Researcher: How can a small helical binder cover a surface where exposed hydrophobic side chains lie among charged and polar ones? The target is a restriction endonuclease from Gammaproteobacteria, possibly just one domain of it.

Target sequence: MLNDLFRAYGIHVQENFVRRSPDSSAALEQIDGVIELNGTIHLVEMKWLKVPVGVGDFASHLARVMSRADASGIFISSSRYTEAVIEQCADFLNYRTNFLCTLKEIVSLLSPPADLADFLKAKSQAAIVGKQPFLEFLS

Starting binder: MSEEERKRRRELRELLAKLARPLLRVLDDDDDDDEEIIADLIEALRLAEELMRRFDFRFFVEIVKPAAVTKLEEILEKNQ

This is the structural model for those sequences.
Amino acid sequence: MLNDLFRAYGIHVQENFVRRSPDSSAALEQIDGVIELNGTIHLVEMKWLKVPVGVGDFASHLARVMSRADASGIFISSSRYTEAVIEQCADFLNYRTNFLCTLKEIVSLLSPPADLADFLKAKSQAAIVGKQPFLEFLS
Amino acid sequence: MSEEERKRRRELRELLAKLARPLLRVLDDDDDDDEEIIADLIEALRLAEELMRRFDFRFFVEIVKPAAVTKLEEILEKNQ
């Protein structure tokens, strides 16, 4: 589970996250981590896909985020994001914070001097302040 | 307790740092050398197994295994 990774980097993991019953249990099984950034709970979902992330996959993630009154979201994909998904995420920012990461970005931050916690906070701020849910730090 | 946990966390992060490079090369589409990709897959799997065995850190075994299958299938299809 991604929570072990986040703990290794000093990121606050929400250990007592509680979900509503029957369909909520199924939704929890698709959640790969639950972390706290800047006082807000983030539901972290990771997808391993051969093709770019589809609008349907992302819509399912957003529905899980909306199932909690105070939750934000983080989506991590092994594949690229389509423009349609980036725009959908940008439109969703009017309701809840959510931002997009690639697995390559996450893995690149496992080596010093990179800091996974700083990266996630910077991505969150880019989404909240800049309305840029997929700001790449390659340049 | 906290001193032992600090040492364990440091060792865990060192092992994660070692995993980063071979896993990035496996995830990268730029590498054309099949033998290097296979070597990187083997190293990533070895490190992920060590993470699981030493730290009960299962996440990368569950990620690296399907990544390895996907990449090996691509290599086999291209080299037929």

Modeller: It has to bury the greasy groups while leaving polar ones with partners or water. This binder uses mainly its first and third helices. Every structure and binding effect here is inferred by computation, not observed in an experiment.

Researcher: Each step applies swaps to the running best binder. What comes of Leu16→Gly/Leu24→Glu/Ile63→Val?

Modeller: Predicted affinity decreases sharply. Originally, Leu16 rests on target Leu5 and Tyr9, Leu24 on target Lys104, Val107 and Ser108, and Ile63 on target Met46 and Leu103. The variant cannot be placed reliably. All three swaps remove hydrophobic surface, a plausible cause, but their effects cannot be separated.

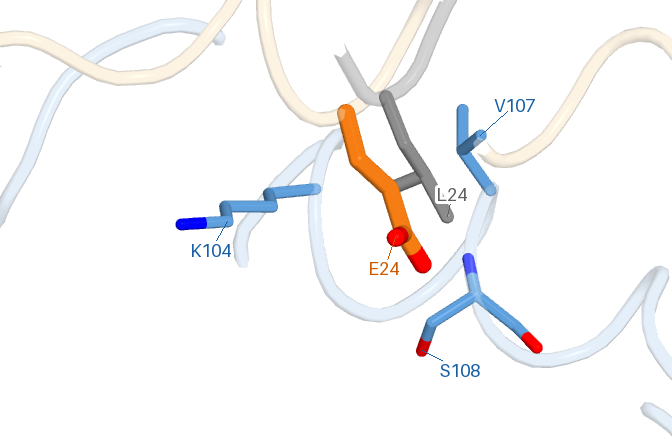
Leu24→Glu beside target Lys104, Val107 and Ser108, with the old side chain gray, the new one orange and target residues blue. Dashes in these pictures mark polar contacts in a single prediction; the text goes by what most predictions agree on, which may be fewer bonds.

Researcher: And Leu27→Ala/Thr70→Ile/Glu73→Asn?

Modeller: This is predicted to destabilize the complex greatly. Leu27, ending the first helix, normally nestles against target Trp48, Leu103 and Lys104. In the third helix, Thr70 touches target Lys50 and Glu73 forms a salt bridge with it. No dependable arrangement emerges afterward, perhaps because packing and charge pairing are removed together.

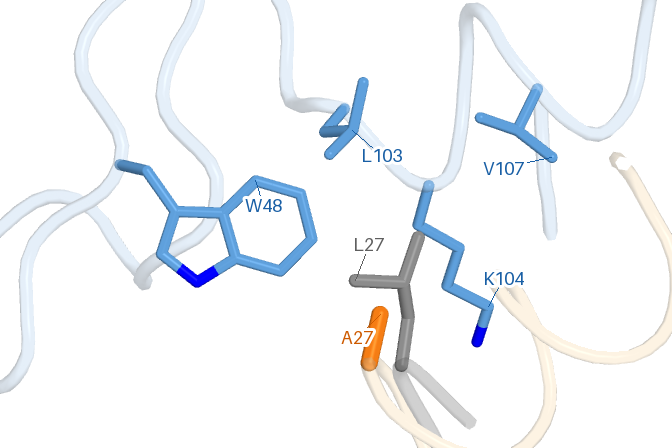
Leu27→Ala with target Trp48, Leu103, Lys104 and Val107.

Researcher: What about Leu23→Ile alone, in the first helix?

Modeller: It is predicted to bind worse. Either side chain meets target Val107, but elsewhere Ala17 loses its backbone hydrogen bond to target Ser111, and Phe60 leaves target Leu110. Binder Glu74 replaces Glu73 opposite target Lys50. Isoleucine branches closer to the backbone, which may shift how the helices sit.

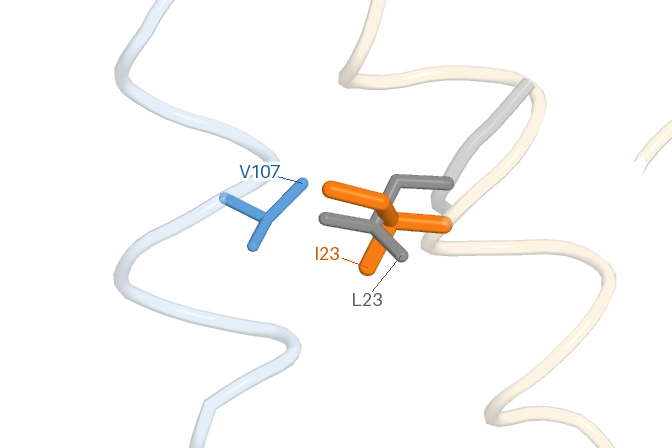
Leu23→Ile next to target Val107.

Researcher: How does Leu23→Ile/Leu27→Phe/Glu73→Asp fare?

Modeller: It comes out far behind in the prediction, with no trustworthy bound structure. Beyond the isoleucine's cost, phenylalanine may crowd the space by target Trp48 and Leu103, and the shorter aspartate may struggle to reach target Lys50.

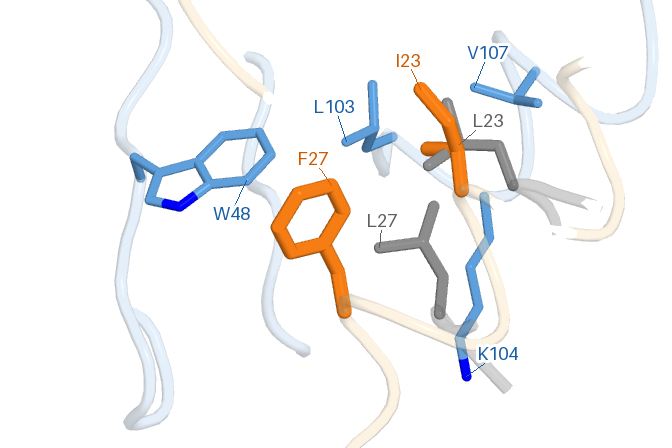
Leu27→Phe and Leu23→Ile among target Trp48, Leu103, Lys104 and Val107.

Researcher: What does Phe60→Tyr do in the third helix?

Modeller: Predicted affinity is about unchanged, so phenylalanine stays. The ring loses target Leu110 and finds no steady partner. Other contacts rearrange: binder Leu16 leaves target Tyr9, for instance, while binder Arg58 gains a backbone hydrogen bond to target Asp4. Gains and losses may cancel.

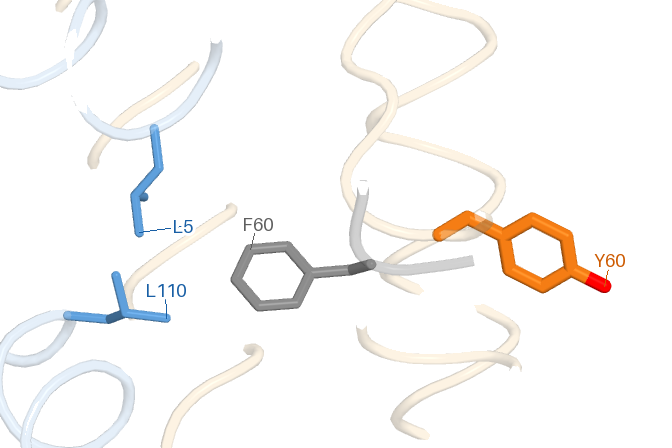
Phe60→Tyr with target Leu5 and Leu110.

Researcher: And Ala20→Leu/Leu27→Ile/Ile63→Tyr?

Modeller: That combination is computed to be highly unfavorable. Ala20 originally lies against target Val107 and Leu110, and the variant's placement is uncertain. Enlarging two interface residues while reshaping Leu27 may spoil the fit, even with largely hydrophobic replacements.

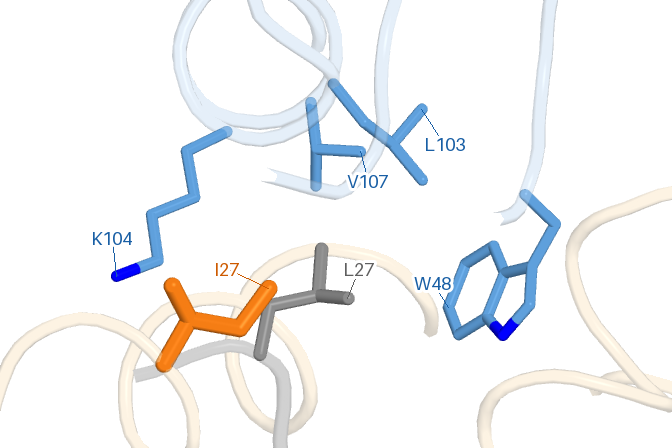
Leu27→Ile, overlaid on the earlier design's pose, with target Trp48, Leu103, Lys104 and Val107.

Researcher: What happens with Pro66→Asn, in the third helix?

Modeller: Predicted affinity increases greatly, and this becomes the running best. Proline only grazes target Trp48, whereas asparagine settles against it. Proline also lacks the backbone NH used in helical hydrogen bonding, so its removal may let the helix sit better. The gain need not be specific to asparagine.

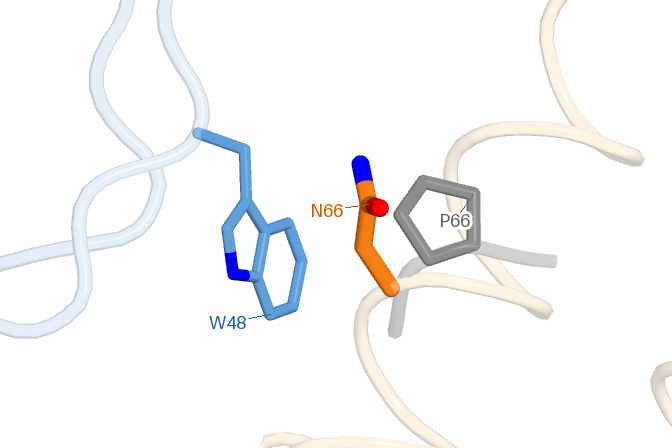
Pro66→Asn beside target Trp48.

Researcher: With Asn66 carried forward, what about Leu27→His?

Modeller: It is predicted to bind much worse. Leucine contacts target Trp48, Leu103 and Lys104, with a backbone hydrogen bond to that lysine; histidine yields no convincing complex. This swap isolates binder position 27, suggesting that a flat, polar ring substitutes poorly for leucine in that hydrophobic spot.

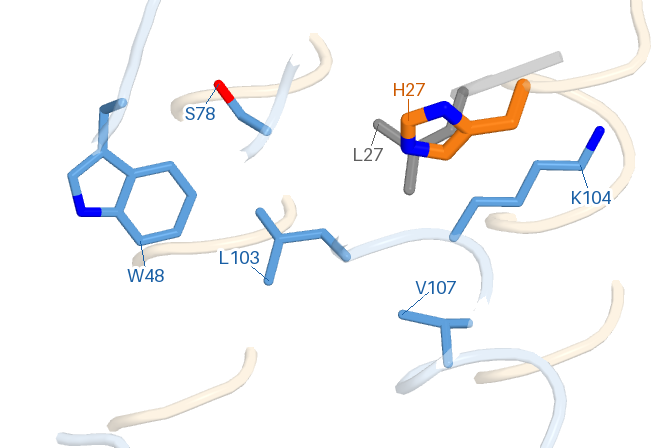
Leu27→His amid target Trp48, Ser78, Leu103, Lys104 and Val107.

Researcher: And Arg13→Gln/Leu27→Val/Phe60→Lys?

Modeller: Together they are predicted to destabilize the complex severely. Beforehand, Arg13 lies along target Ala8 and Tyr9 and hydrogen bonds to the alanine's backbone. The new contacts are uncertain, but shortening two side chains and bringing a charge toward target Leu110 could each contribute.

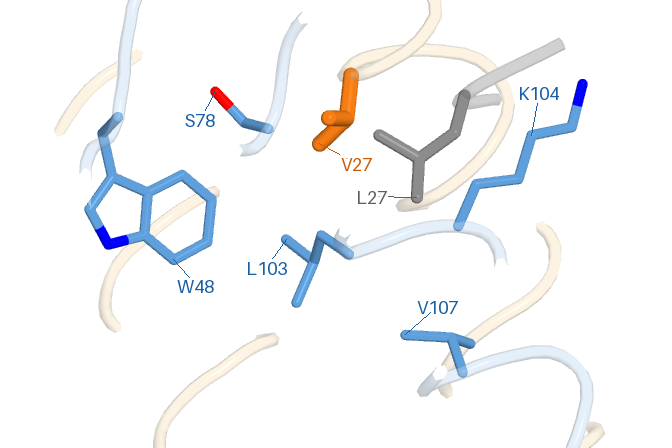
Leu27→Val with target Trp48, Ser78, Leu103, Lys104 and Val107.

Researcher: What of Arg9→Gly/Ala17→Pro/Leu23→Tyr, all in the first helix?

Modeller: Predicted affinity decreases steeply. In the running best, Arg9 skims target Arg7 and Ala8, Ala17 has a backbone hydrogen bond to target Ser111, and Leu23 meets target Val107. The variant has no clear docking position. Glycine and proline both tend to disrupt helices, and tyrosine may be too bulky.

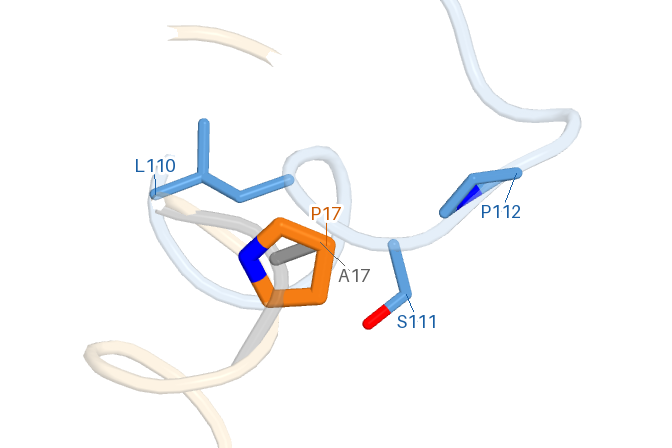
Ala17→Pro near target Leu110, Ser111 and Pro112.

Researcher: How about Asp28→Glu/Phe57→Trp/Ile63→Val?

Modeller: The set is computed to be unfavorable. Either acid at loop position 28 only brushes target Lys104. Trp57, also in a loop, keeps phenylalanine's contacts with target Asp4 and Leu5 and adds Ala8. But where Ile63 presses on target Met46, Trp48 and Leu103, valine scarcely reaches the latter two. That loss may outweigh the larger ring's reach.

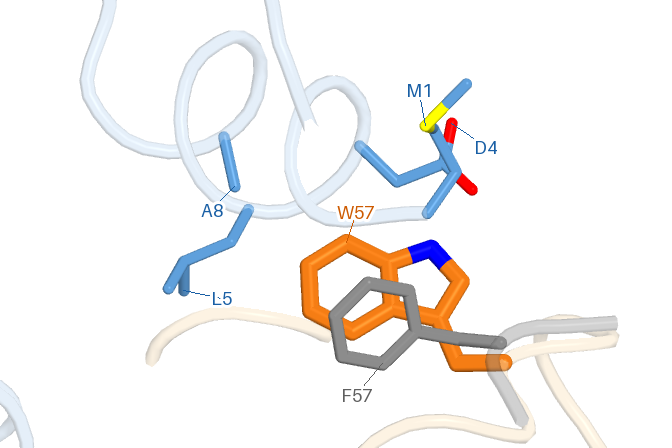
Phe57→Trp with target Met1, Asp4, Leu5 and Ala8.

Researcher: And Arg9→Gln by itself?

Modeller: It comes out about level in the prediction and is not kept. Unlike the loosely engaged arginine, glutamine leans on target Ala8 and hydrogen bonds to the backbone of target Arg7 and Ala8. Such bonds may merely replace those made with water.

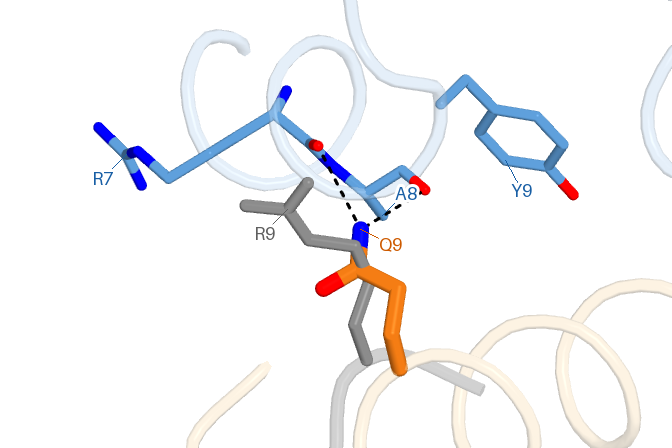
Arg9→Gln beside target Arg7, Ala8 and Tyr9.

Researcher: What follows from Arg9→Leu/Ala20→Arg/Asn66→Lys?

Modeller: This is predicted to stabilize the complex, and all three swaps enter the running best. Leu9 rests on target Ala8. Position 20 trades alanine's contact with target Val107 for arginine's packing against target Ser108 and a hydrogen bond to its backbone. Lys66 stays on target Trp48, and binder Leu27 gains target Val107. Long charged side chains can pack with their carbon stems, which may help, but no single swap can take the credit.

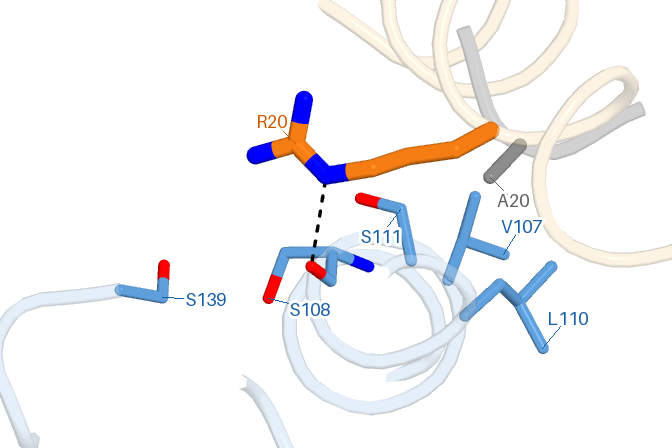
Ala20→Arg with target Val107, Ser108, Leu110, Ser111 and Ser139.

Researcher: On that background, what does Glu62→Phe do?

Modeller: It is computed to be roughly neutral, so glutamate remains. This third-helix position goes from hardly reaching target Met1 to lying against Met1 and Met46, while binder Ile63 gains target Trp48. The contacts do not explain why the added packing brings no benefit.

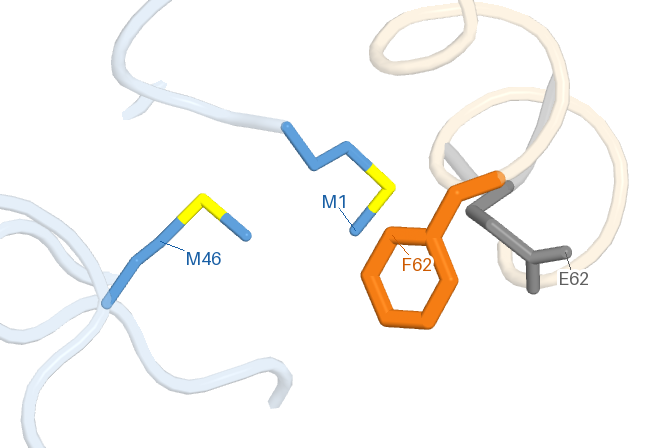
Glu62→Phe next to target Met1 and Met46.

Researcher: And Leu9→Gln?

Modeller: Predicted binding hardly changes, and leucine stays. Packing on target Ala8 gives way to a hydrogen bond with its backbone. Since glutamine also matches arginine in the earlier prediction, this position seems tolerant.

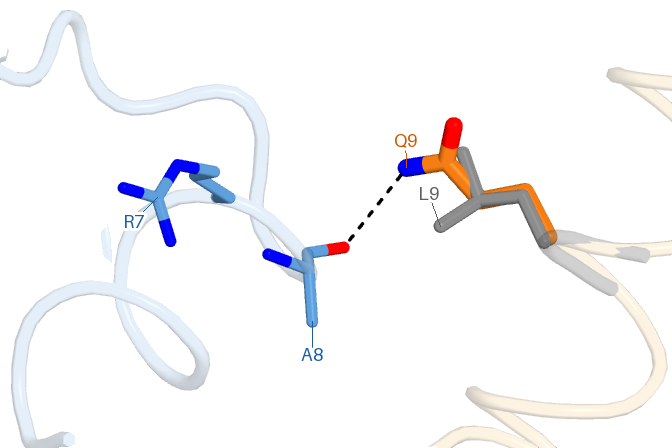
Leu9→Gln beside target Arg7 and Ala8.

Researcher: What about Leu9→Phe/Arg58→Lys/Lys66→Asp?

Modeller: It is predicted to bind far worse. Phe9 keeps target Ala8 and adds Arg7, position 58 loses a faint touch on target Met1, and Asp66 still meets target Trp48. These contacts do not account for the drop. A short, negative side chain may be costly to shield from water against tryptophan, but that swap is not isolated.

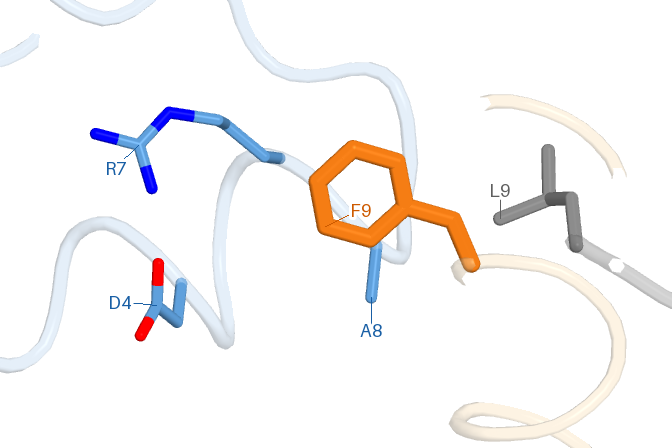
Leu9→Phe with target Asp4, Arg7 and Ala8.

Researcher: Which design is best overall?

Modeller: The one carrying Arg9→Leu/Ala20→Arg/Pro66→Lys relative to the start. It comes out far ahead of the starting binder in the prediction, with a confidently modelled interface.

Final binder: MSEEERKRLRELRELLAKLRRPLLRVLDDDDDDDEEIIADLIEALRLAEELMRRFDFRFFVEIVKKAAVTKLEEILEKNQ

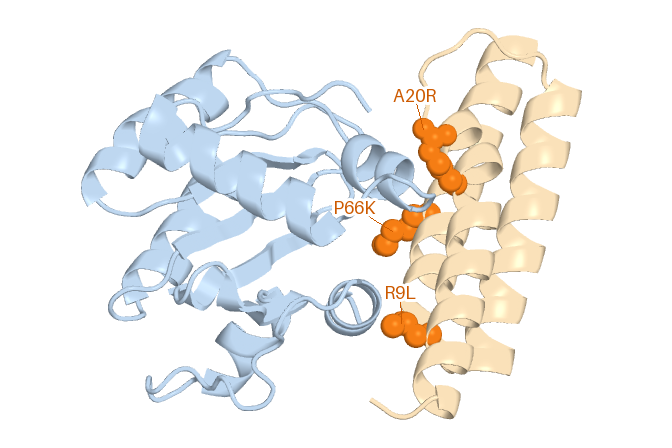
The whole final complex, with the target pale blue, the binder pale orange and side chains that differ from the start as orange spheres.

Researcher: So what does this target want from a binder?

Modeller: The predictions favor a closely fitted hydrophobic core. From the first helix, Leu23, Leu24 and Leu27 together cover target Trp48, Leu103, Lys104 and Val107, while Leu16 meets target Tyr9 and Leu110. Binder Phe57, Phe59, Phe60 and Ile63 add packing on the target's N-terminal residues, Met46, Leu103 and Leu110. Single swaps support leucine at 23 and especially 27.

At binder position 66, the predictions favor a residue that can continue the helix and lie against target Trp48, such as asparagine or lysine. Around the core, the favored design has polar partners: Arg13 and Arg20 bond to the target backbone, Thr70 bonds to target Trp48, and Asp28 and Glu73 pair with target Lys104 and Lys50. Binder position 9 accepts arginine, glutamine or leucine.

The predictions argue against proline at 66, histidine at 27 and isoleucine at 23. Less certainly, since these swaps come in groups, they disfavor helix breakers in the first helix, resizing Leu27 or Ile63, and aspartate at 66. Extra contacts at the rim do not by themselves raise predicted affinity.